# Nanobody recognition of an Actinoplanes anti-sigma factor antagonist

The target is an anti-sigma factor antagonist from Actinoplanes.

Target sequence: MSEQYLSVSVEQVAPAVTVLTPIGEIDRDSSPALAEAAEPPLDADGCRLIVDLSGVTFCDSAGINLLFRLHRRVAARGGAVSVAGARGIVLQALTVINMSRMLSMHPTLDEAVREATA

Starting nanobody, numbered sequentially along the chain: DVQLVESGGGLVNPGGSLRLSCAASGRTGFILTTGWFRQAPGKEREFVVAIYWGGRTDDAVSLEGRFTISRDNAKNTVYLQINSLRPEDTAVYYCASSNIEVVGPRLRPENVNYWGQGTLVTVSS

Predicted starting complex, target first:
């Protein structure tokens, strides 16, 4: 039985391209872990940050607001945030709020990485 | 890659105190979590304490608050303060680092990317 309710890994996959991979549930209590995992890559100008949502089973308004805040912060420094792999109720939530108007969304991590490194 | 070097282990009397250090070098920019585990002879490696990127700490309840972790970012060094030492605290203490931030009761060995070689703490009986 897992005792961890959210884990977030960080990995630089190319110069200035970093993937955050949350696994689990994103809510008010857990979203600080996602915010903290984003801090190392945000030190660089022009950072392209990809959040791989394929392992995320729940994301409430706190998680969604965090994604927007990360995007605004990165964009102010010449970079961008994109999301990849959202599915199920998470994808439905992102679609309802029309997140694609604010930041790039990709069906898979591979597509997001290809676009960020093109 | 990351290298972790522990120091500060040794022989201490029961009731005493000891401070362990873990200096990190190499590609440390993506370390999110640093912690300490220990392994007594014949036992599995067990969680002691961790410090997360934002400064939140977590310690094993069974250790009754006797173990405190702190961090000096300027030196890329994490410290373990051990107070009120008991003979059952005798173990090899390992520094651990992870590119994973967790929410839940504790950091687990499977989350660890890099381990130090360990430093022995012996509490005389």
């Amino acid at each position: 039985m897992s005792e961890q309710y959210l884990s977030v890994s960080v990995e630089q996959v190319a110069p200035a391209v970093t993937v955050l991979t949350p696994i689990g549930e994103i809510d008010r209590d857990s979203s600080p872990a996602l915010a903290e995992a984003a801090e190392p890559p945000l030190d660089a100008d022009g950072c392209r940050l990809i959040v791989d949502l394929s392992g995320v089973t729940f994301c409430d308004s706190a998680g969604i607001n965090l994604l927007f805040r990360l995007h605004r912060r990165v964009a102010a420094r010449g970079g961008a945030v994109s999301v990849a792999g959202a599915r199920g109720i998470v994808l439905q939530a992102l679609t309802v709020i029309n997140m694609s108007r604010m930041l790039s969304m990709h069906p898979t991590l591979d597509e997001a990485v290809r676009e960020a490194t093109a | 890659d990351v290298q972790l070097v522990e120091s500060g282990g040794g022989l201490v009397n029961p009731g005493g105190s000891l401070r362990l250090s873990c200096a990190a070098s190499g590609r440390t920019g993506f370390i999110l979590t640093t912690g300490w585990f220990r392994q007594a002879p014949g036992k599995e490696r067990e969680f002691v304490v961790a410090i997360y990127w934002g400064g939140r700490t977590d310690d094993a309840v069974s250790l009754e608050g006797r173990f405190t972790i702190s961090r000096d970012n300027a030196k890329n060094t994490v410290y373990l303060q051990i107070n009120s030492l008991r003979p059952e605290d005798t173990a090899v203490y390992y520094c651990a680092s992870s590119n994973i931030e967790v929410v839940g009761p504790r950091l687990r060995p499977e989350n660890v990317n890099y381990w130090g070689q360990g430093t022995l703490v012996t509490v005389s009986s």

All structures and binding changes described here were computed, not measured.

## Variant 1

The pair p.Asn99Ser + p.Arg108Asn gave a much poorer predicted binder than the starting design, which remained the running best. In the binder's CDR3, Asn99 had hydrogen-bonded to the backbone of target Val10, while Arg108 formed a salt bridge with target Glu3. The variant could not be placed reliably. Losing the charge pair or shortening residue 99 may have contributed.

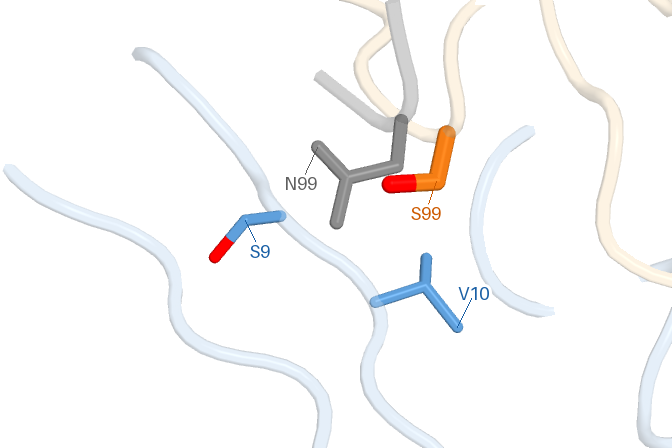
The p.Asn99Ser edit near target Ser9 and Val10, with the old side chain gray, the new one orange and target residues blue. Here and below, any dashes link polar atoms that lie close in one sampled model; the discussion ignores those that don't recur across predictions.

## Variant 2

On its own, p.Asn99Gln was computed to be strongly favorable and became the running best. Glutamine kept both hydrogen bonds to the backbone of target Val10, and binder Pro105 gained packing against target Gln4. The longer amide may have let CDR3 settle more comfortably along the target strand, although the contacts hardly explained so large a gain.

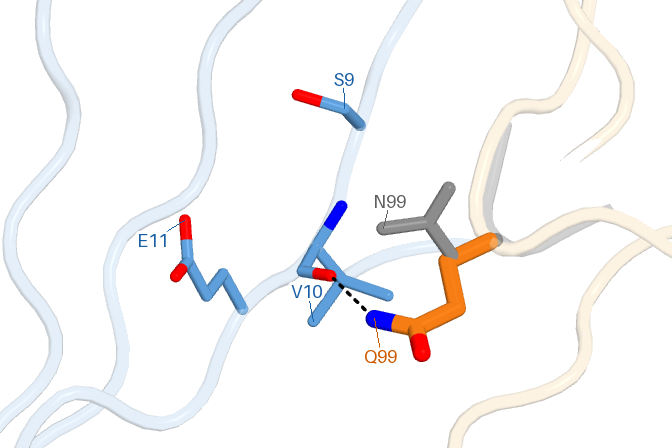
The p.Asn99Gln edit beside target Ser9, Val10 and Glu11.

## Variant 3

Combining p.Leu32Val + p.Gly54Asp + p.Val103Ala + p.Glu110Trp produced a far poorer predicted binder, and the edits were dropped. Binder Leu32 in CDR1 had packed against target Val10, Ala37 and Pro40, and binder Val103 against target Tyr5 and Ser30. Both were shortened, while aspartate brought negative charge to CDR2 position 54, whose backbone had bonded to target Glu36. Binder Glu110 had been peripheral. No dependable pose emerged to distinguish lost packing from repulsion.

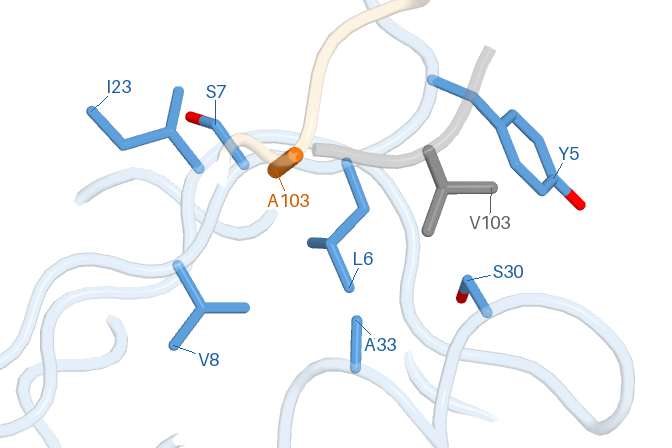
The p.Val103Ala edit, overlaid on the earlier pose, near target Tyr5, Leu6, Ser30 and Ala33.

## Variant 4

The single edit p.Glu101Tyr was computed to be highly unfavorable, leaving the running best unchanged. Binder Glu101 in CDR3 had paired its backbone with target Val8 and packed against target Ala33 and Glu36. Tyrosine removed a like charge next to Glu36, which might have been expected to help, yet the binding mode became uncertain. The contacts did not explain this result.

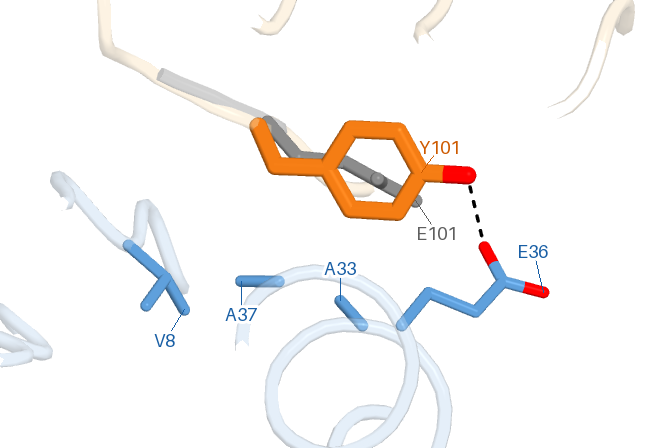
The p.Glu101Tyr edit among target Val8, Ala33, Glu36 and Ala37.

## Variant 5

With p.Gly29Ser + p.Arg106Pro, the nanobody was a better predicted binder, and both edits were carried forward. Binder Ser29 in CDR1 only grazed target Pro40, as glycine had, and binder Pro106 preserved the backbone hydrogen bond to target Gln4. Both replacements restrict backbone motion, so stiffer loops were a plausible cause, though neither edit was tested separately.

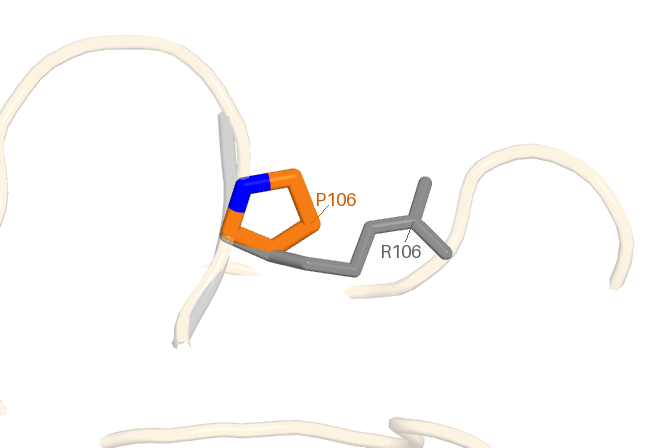
The p.Arg106Pro edit, with no target residue near enough to be drawn.

## Variant 6

The edits p.Gln99Leu + p.Arg108Tyr were computed to be strongly unfavorable and were discarded. Leucine lacked the amide of binder Gln99, which had lain against the backbone of target Val10. Tyrosine could not reproduce the salt bridge from binder Arg108 to target Glu3, and the arginine had also bonded to the backbone of target Ser2. Either polar loss might explain why the complex was no longer convincingly modelled.

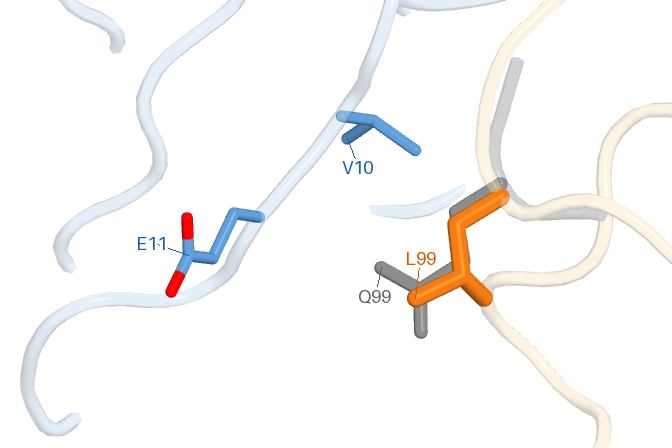
The p.Gln99Leu edit, superimposed on the earlier pose, beside target Val10 and Glu11.

## Variant 7

A much poorer predicted binder came from p.Phe30Met + p.Gly54Leu, so the running best stood. In the binder's CDR1, Phe30 had covered target Val10, Gln12, Pro40 and Pro41, whereas methionine reached only Val10 and Pro41. Binder Leu54 packed against target Glu36 but lost glycine's backbone hydrogen bond to it. A flat ring probably suited the proline-rich patch better than a flexible chain, though either edit could have caused the decline.

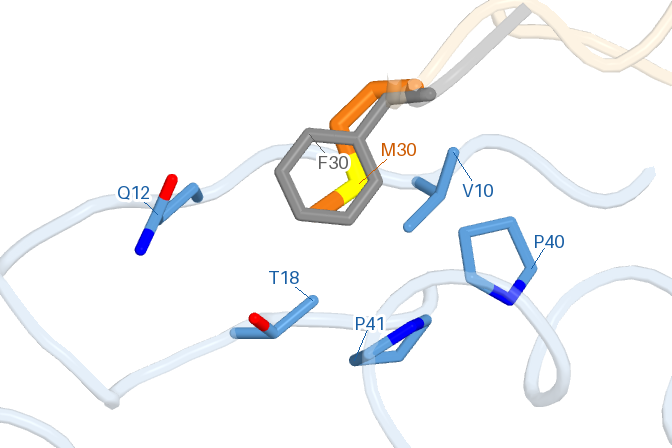
The p.Phe30Met edit facing target Val10, Gln12, Thr18, Pro40 and Pro41.

## Variant 8

Together, p.Ser29Leu + p.Pro106Ala were computed to be very unfavorable and were not kept. Binder Ser29 had only brushed target Pro40, and binder Pro106 had bonded to target Gln4 through its backbone, which alanine could also do in principle. The variant's placement was uncertain. Lost proline rigidity was a possible cause, but the leucine could not be excluded.

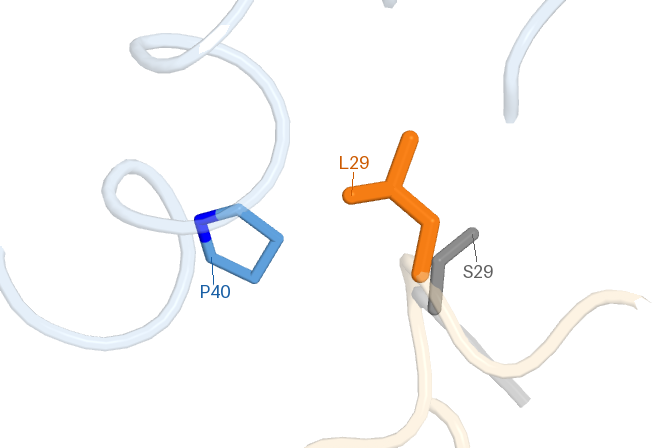
The p.Ser29Leu edit near target Pro40.

## Variant 9

Introducing p.Gln99Trp + p.Val103Tyr yielded a far poorer predicted binder, which was set aside. Both binder positions had paired backbone to backbone with the target, Gln99 with Val10 and Val103 with Tyr5 and Leu6. Large aromatic rings may have crowded this close, sheet-like pairing, but there was no trustworthy pose to confirm it.

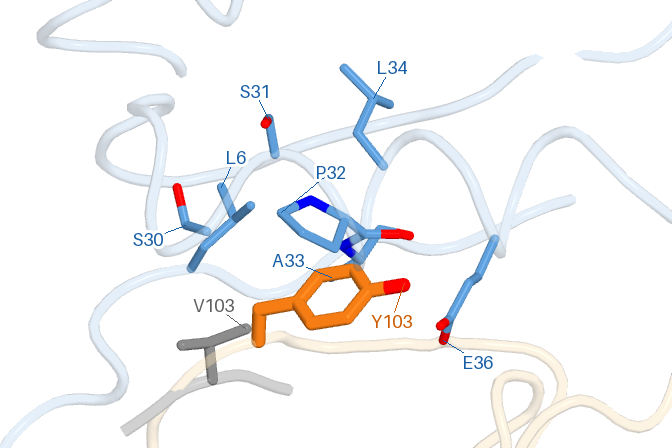
The p.Val103Tyr edit, laid over the earlier pose, near target Leu6, Ser30, Pro32 and Ala33.

## Variant 10

The pair p.Ser29Arg + p.Pro105Ala was computed to be roughly neutral and did not displace the running best. Binder Arg29 gained a hydrogen bond to the backbone of target Pro40. Binder Ala105 kept proline's packing on target Gln4 but lost that on Ser2 and Glu3. Binder Trp53 also lost contact with target Pro40, and binder Asn111 its bond to target Gln4. Gains and losses may have cancelled.

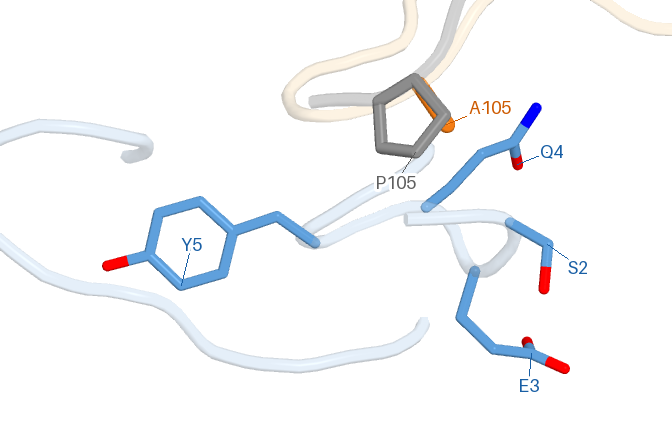
The p.Pro105Ala edit alongside target Ser2, Glu3, Gln4 and Tyr5.

## Variant 11

The CDR3 edits p.Gln99Thr + p.Val102Trp + p.Val103Ile + p.Pro106Thr made a much poorer predicted binder and were rejected. Binder Val102 had packed against target Gln4 and Ser7, and binder Val103 against target Tyr5, Leu6 and Ser30. Both grew, while the binder lost its amide near target Val10 and its proline near target Gln4. With no clear binding mode, no single cause could be identified.

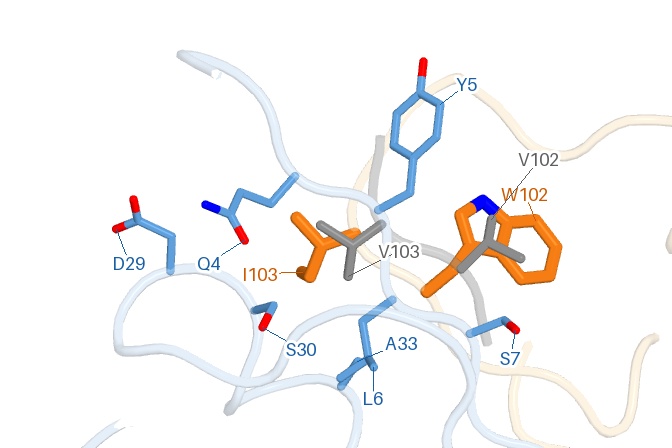
The p.Val103Ile and p.Val102Trp edits near target Gln4, Tyr5, Leu6, Ser7 and Ser30.

## Variant 12

The set p.Leu32Ile + p.Trp53Gly + p.Pro106Thr + p.Arg108Gln was computed to be strongly unfavorable, and the running best remained. Glycine removed the binder's CDR2 ring that had rested on target Glu36, Glu39 and Pro40, while isoleucine reshaped the neighboring contact with target Val10, Ala37 and Pro40. The binder also gave up Pro106 and its salt bridge to target Glu3. Weakening both ends of the interface may have left it without a well-defined pose.

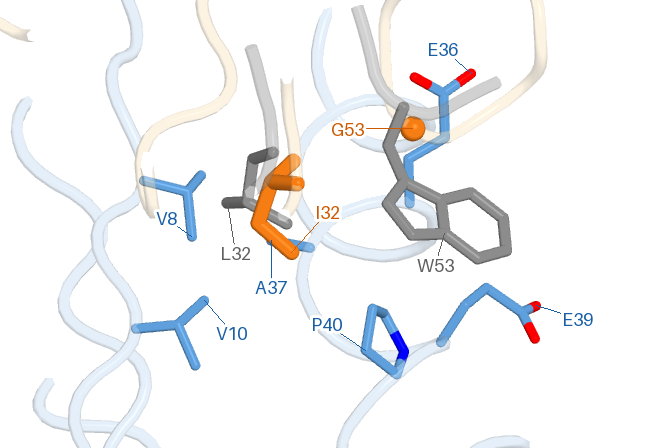
The p.Leu32Ile and p.Trp53Gly edits opposite target Val10, Glu36, Ala37, Glu39 and Pro40.

## Variant 13

With p.Trp53Arg + p.Glu101Tyr + p.Pro105Arg + p.Asn111Gln, the design was a better predicted binder and became the running best. Binder Arg53 formed a salt bridge with target Glu36 while still packing on Glu39 and Pro40. Binder Tyr101 kept glutamate's contacts without its repulsion from Glu36. Binder Arg105 packed against target Glu3 and Gln4, and binder Gln111 retained the hydrogen bond to Gln4. The binder lost contacts from Gly54 to target Glu36, Val102 to target Ser7 and Val103 to target Ser30.

Better charge matching with this acidic surface was a plausible explanation. Because p.Glu101Tyr alone had been unfavorable, its effect apparently depended on the accompanying edits.

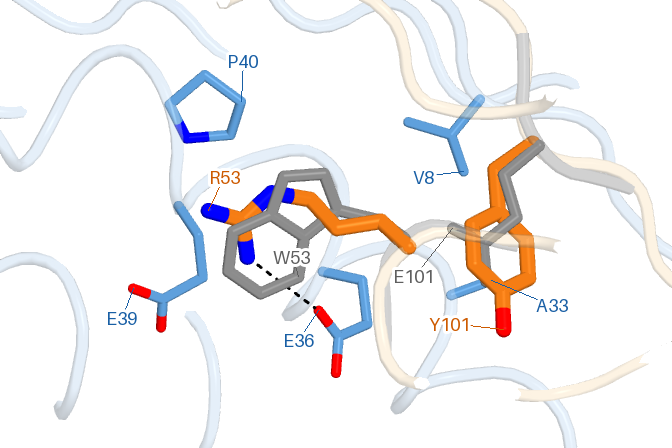
The p.Glu101Tyr and p.Trp53Arg edits around target Ala33, Glu36, Glu39 and Pro40.

## Variant 14

By itself, p.Gln111Gly was computed to be highly unfavorable, so glutamine stayed. Glycine lost the hydrogen bond to target Gln4 and made no persistent contact. Binder Val102 and Pro106 also let go of target Gln4, and binder Arg105 of target Glu3. The amide therefore seemed to help hold the target's N-terminal segment against CDR3.

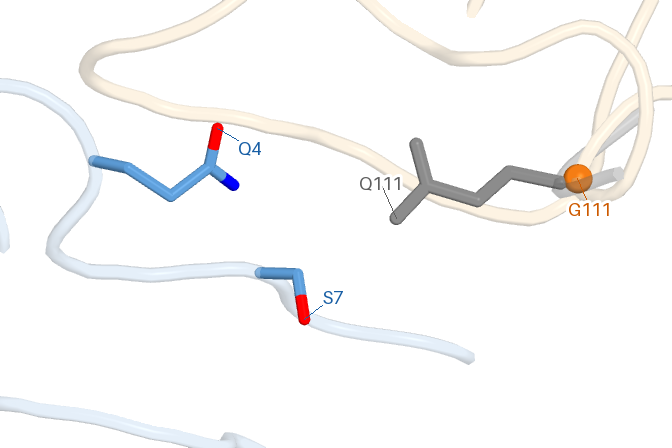
The p.Gln111Gly edit near target Gln4 and Ser7.

## Variant 15

The combination p.Ser29His + p.Leu32Tyr + p.Ile100Gln + p.Arg108Ser gave a far poorer predicted binder and was not retained. Binder Ser29 and, by now, Arg108 had made only glancing contacts. Suspicion fell more on tyrosine crowding target Val10, Ala37 and Pro40, or on glutamine replacing the packing of binder Ile100 against target Ser9. The complex was too uncertain to decide.

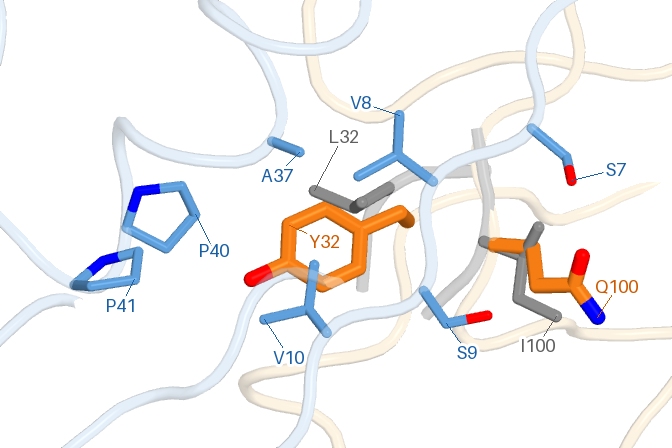
The p.Leu32Tyr and p.Ile100Gln edits near target Ser9, Val10, Ala37 and Pro40.

## What the target favors

Variant 13 was the best overall, a much better predicted binder than the start, with a confidently modelled interface. It carried p.Gly29Ser + p.Trp53Arg + p.Asn99Gln + p.Glu101Tyr + p.Pro105Arg + p.Arg106Pro + p.Asn111Gln.

Final sequence: DVQLVESGGGLVNPGGSLRLSCAASGRTSFILTTGWFRQAPGKEREFVVAIYRGGRTDDAVSLEGRFTISRDNAKNTVYLQINSLRPEDTAVYYCASSQIYVVGRPLRPEQVNYWGQGTLVTVSS

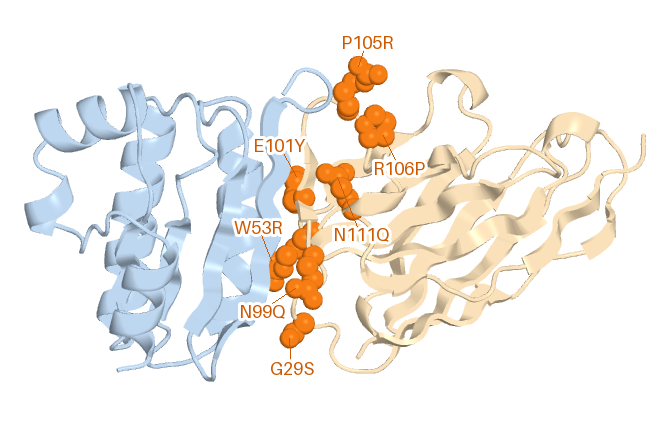
The final complex, with the target pale blue, the binder pale orange and side chains differing from the start as orange spheres.

The predictions favored a CDR3 whose backbone at positions 99, 101 and 103 paired with target Val10, Val8, Leu6 and Tyr5. Single edits supported glutamine at binder position 99 and an amide at 111, facing target Gln4. Evidence from combined edits favored nonpolar Phe30 and Leu32 on the binder against the target's Val10 and Pro40 patch, Ile100 and compact valines at 102 and 103 along the strand, and proline at 106. Near target Glu36, the predictions favored binder Arg53 with Tyr101, although tyrosine introduced alone was unfavorable.

The changes to avoid, by these predictions, were glycine at binder position 111 and combinations that crowded the paired strand, trimmed the nonpolar contacts, or replaced binder Gly54, Gln99 or Pro106.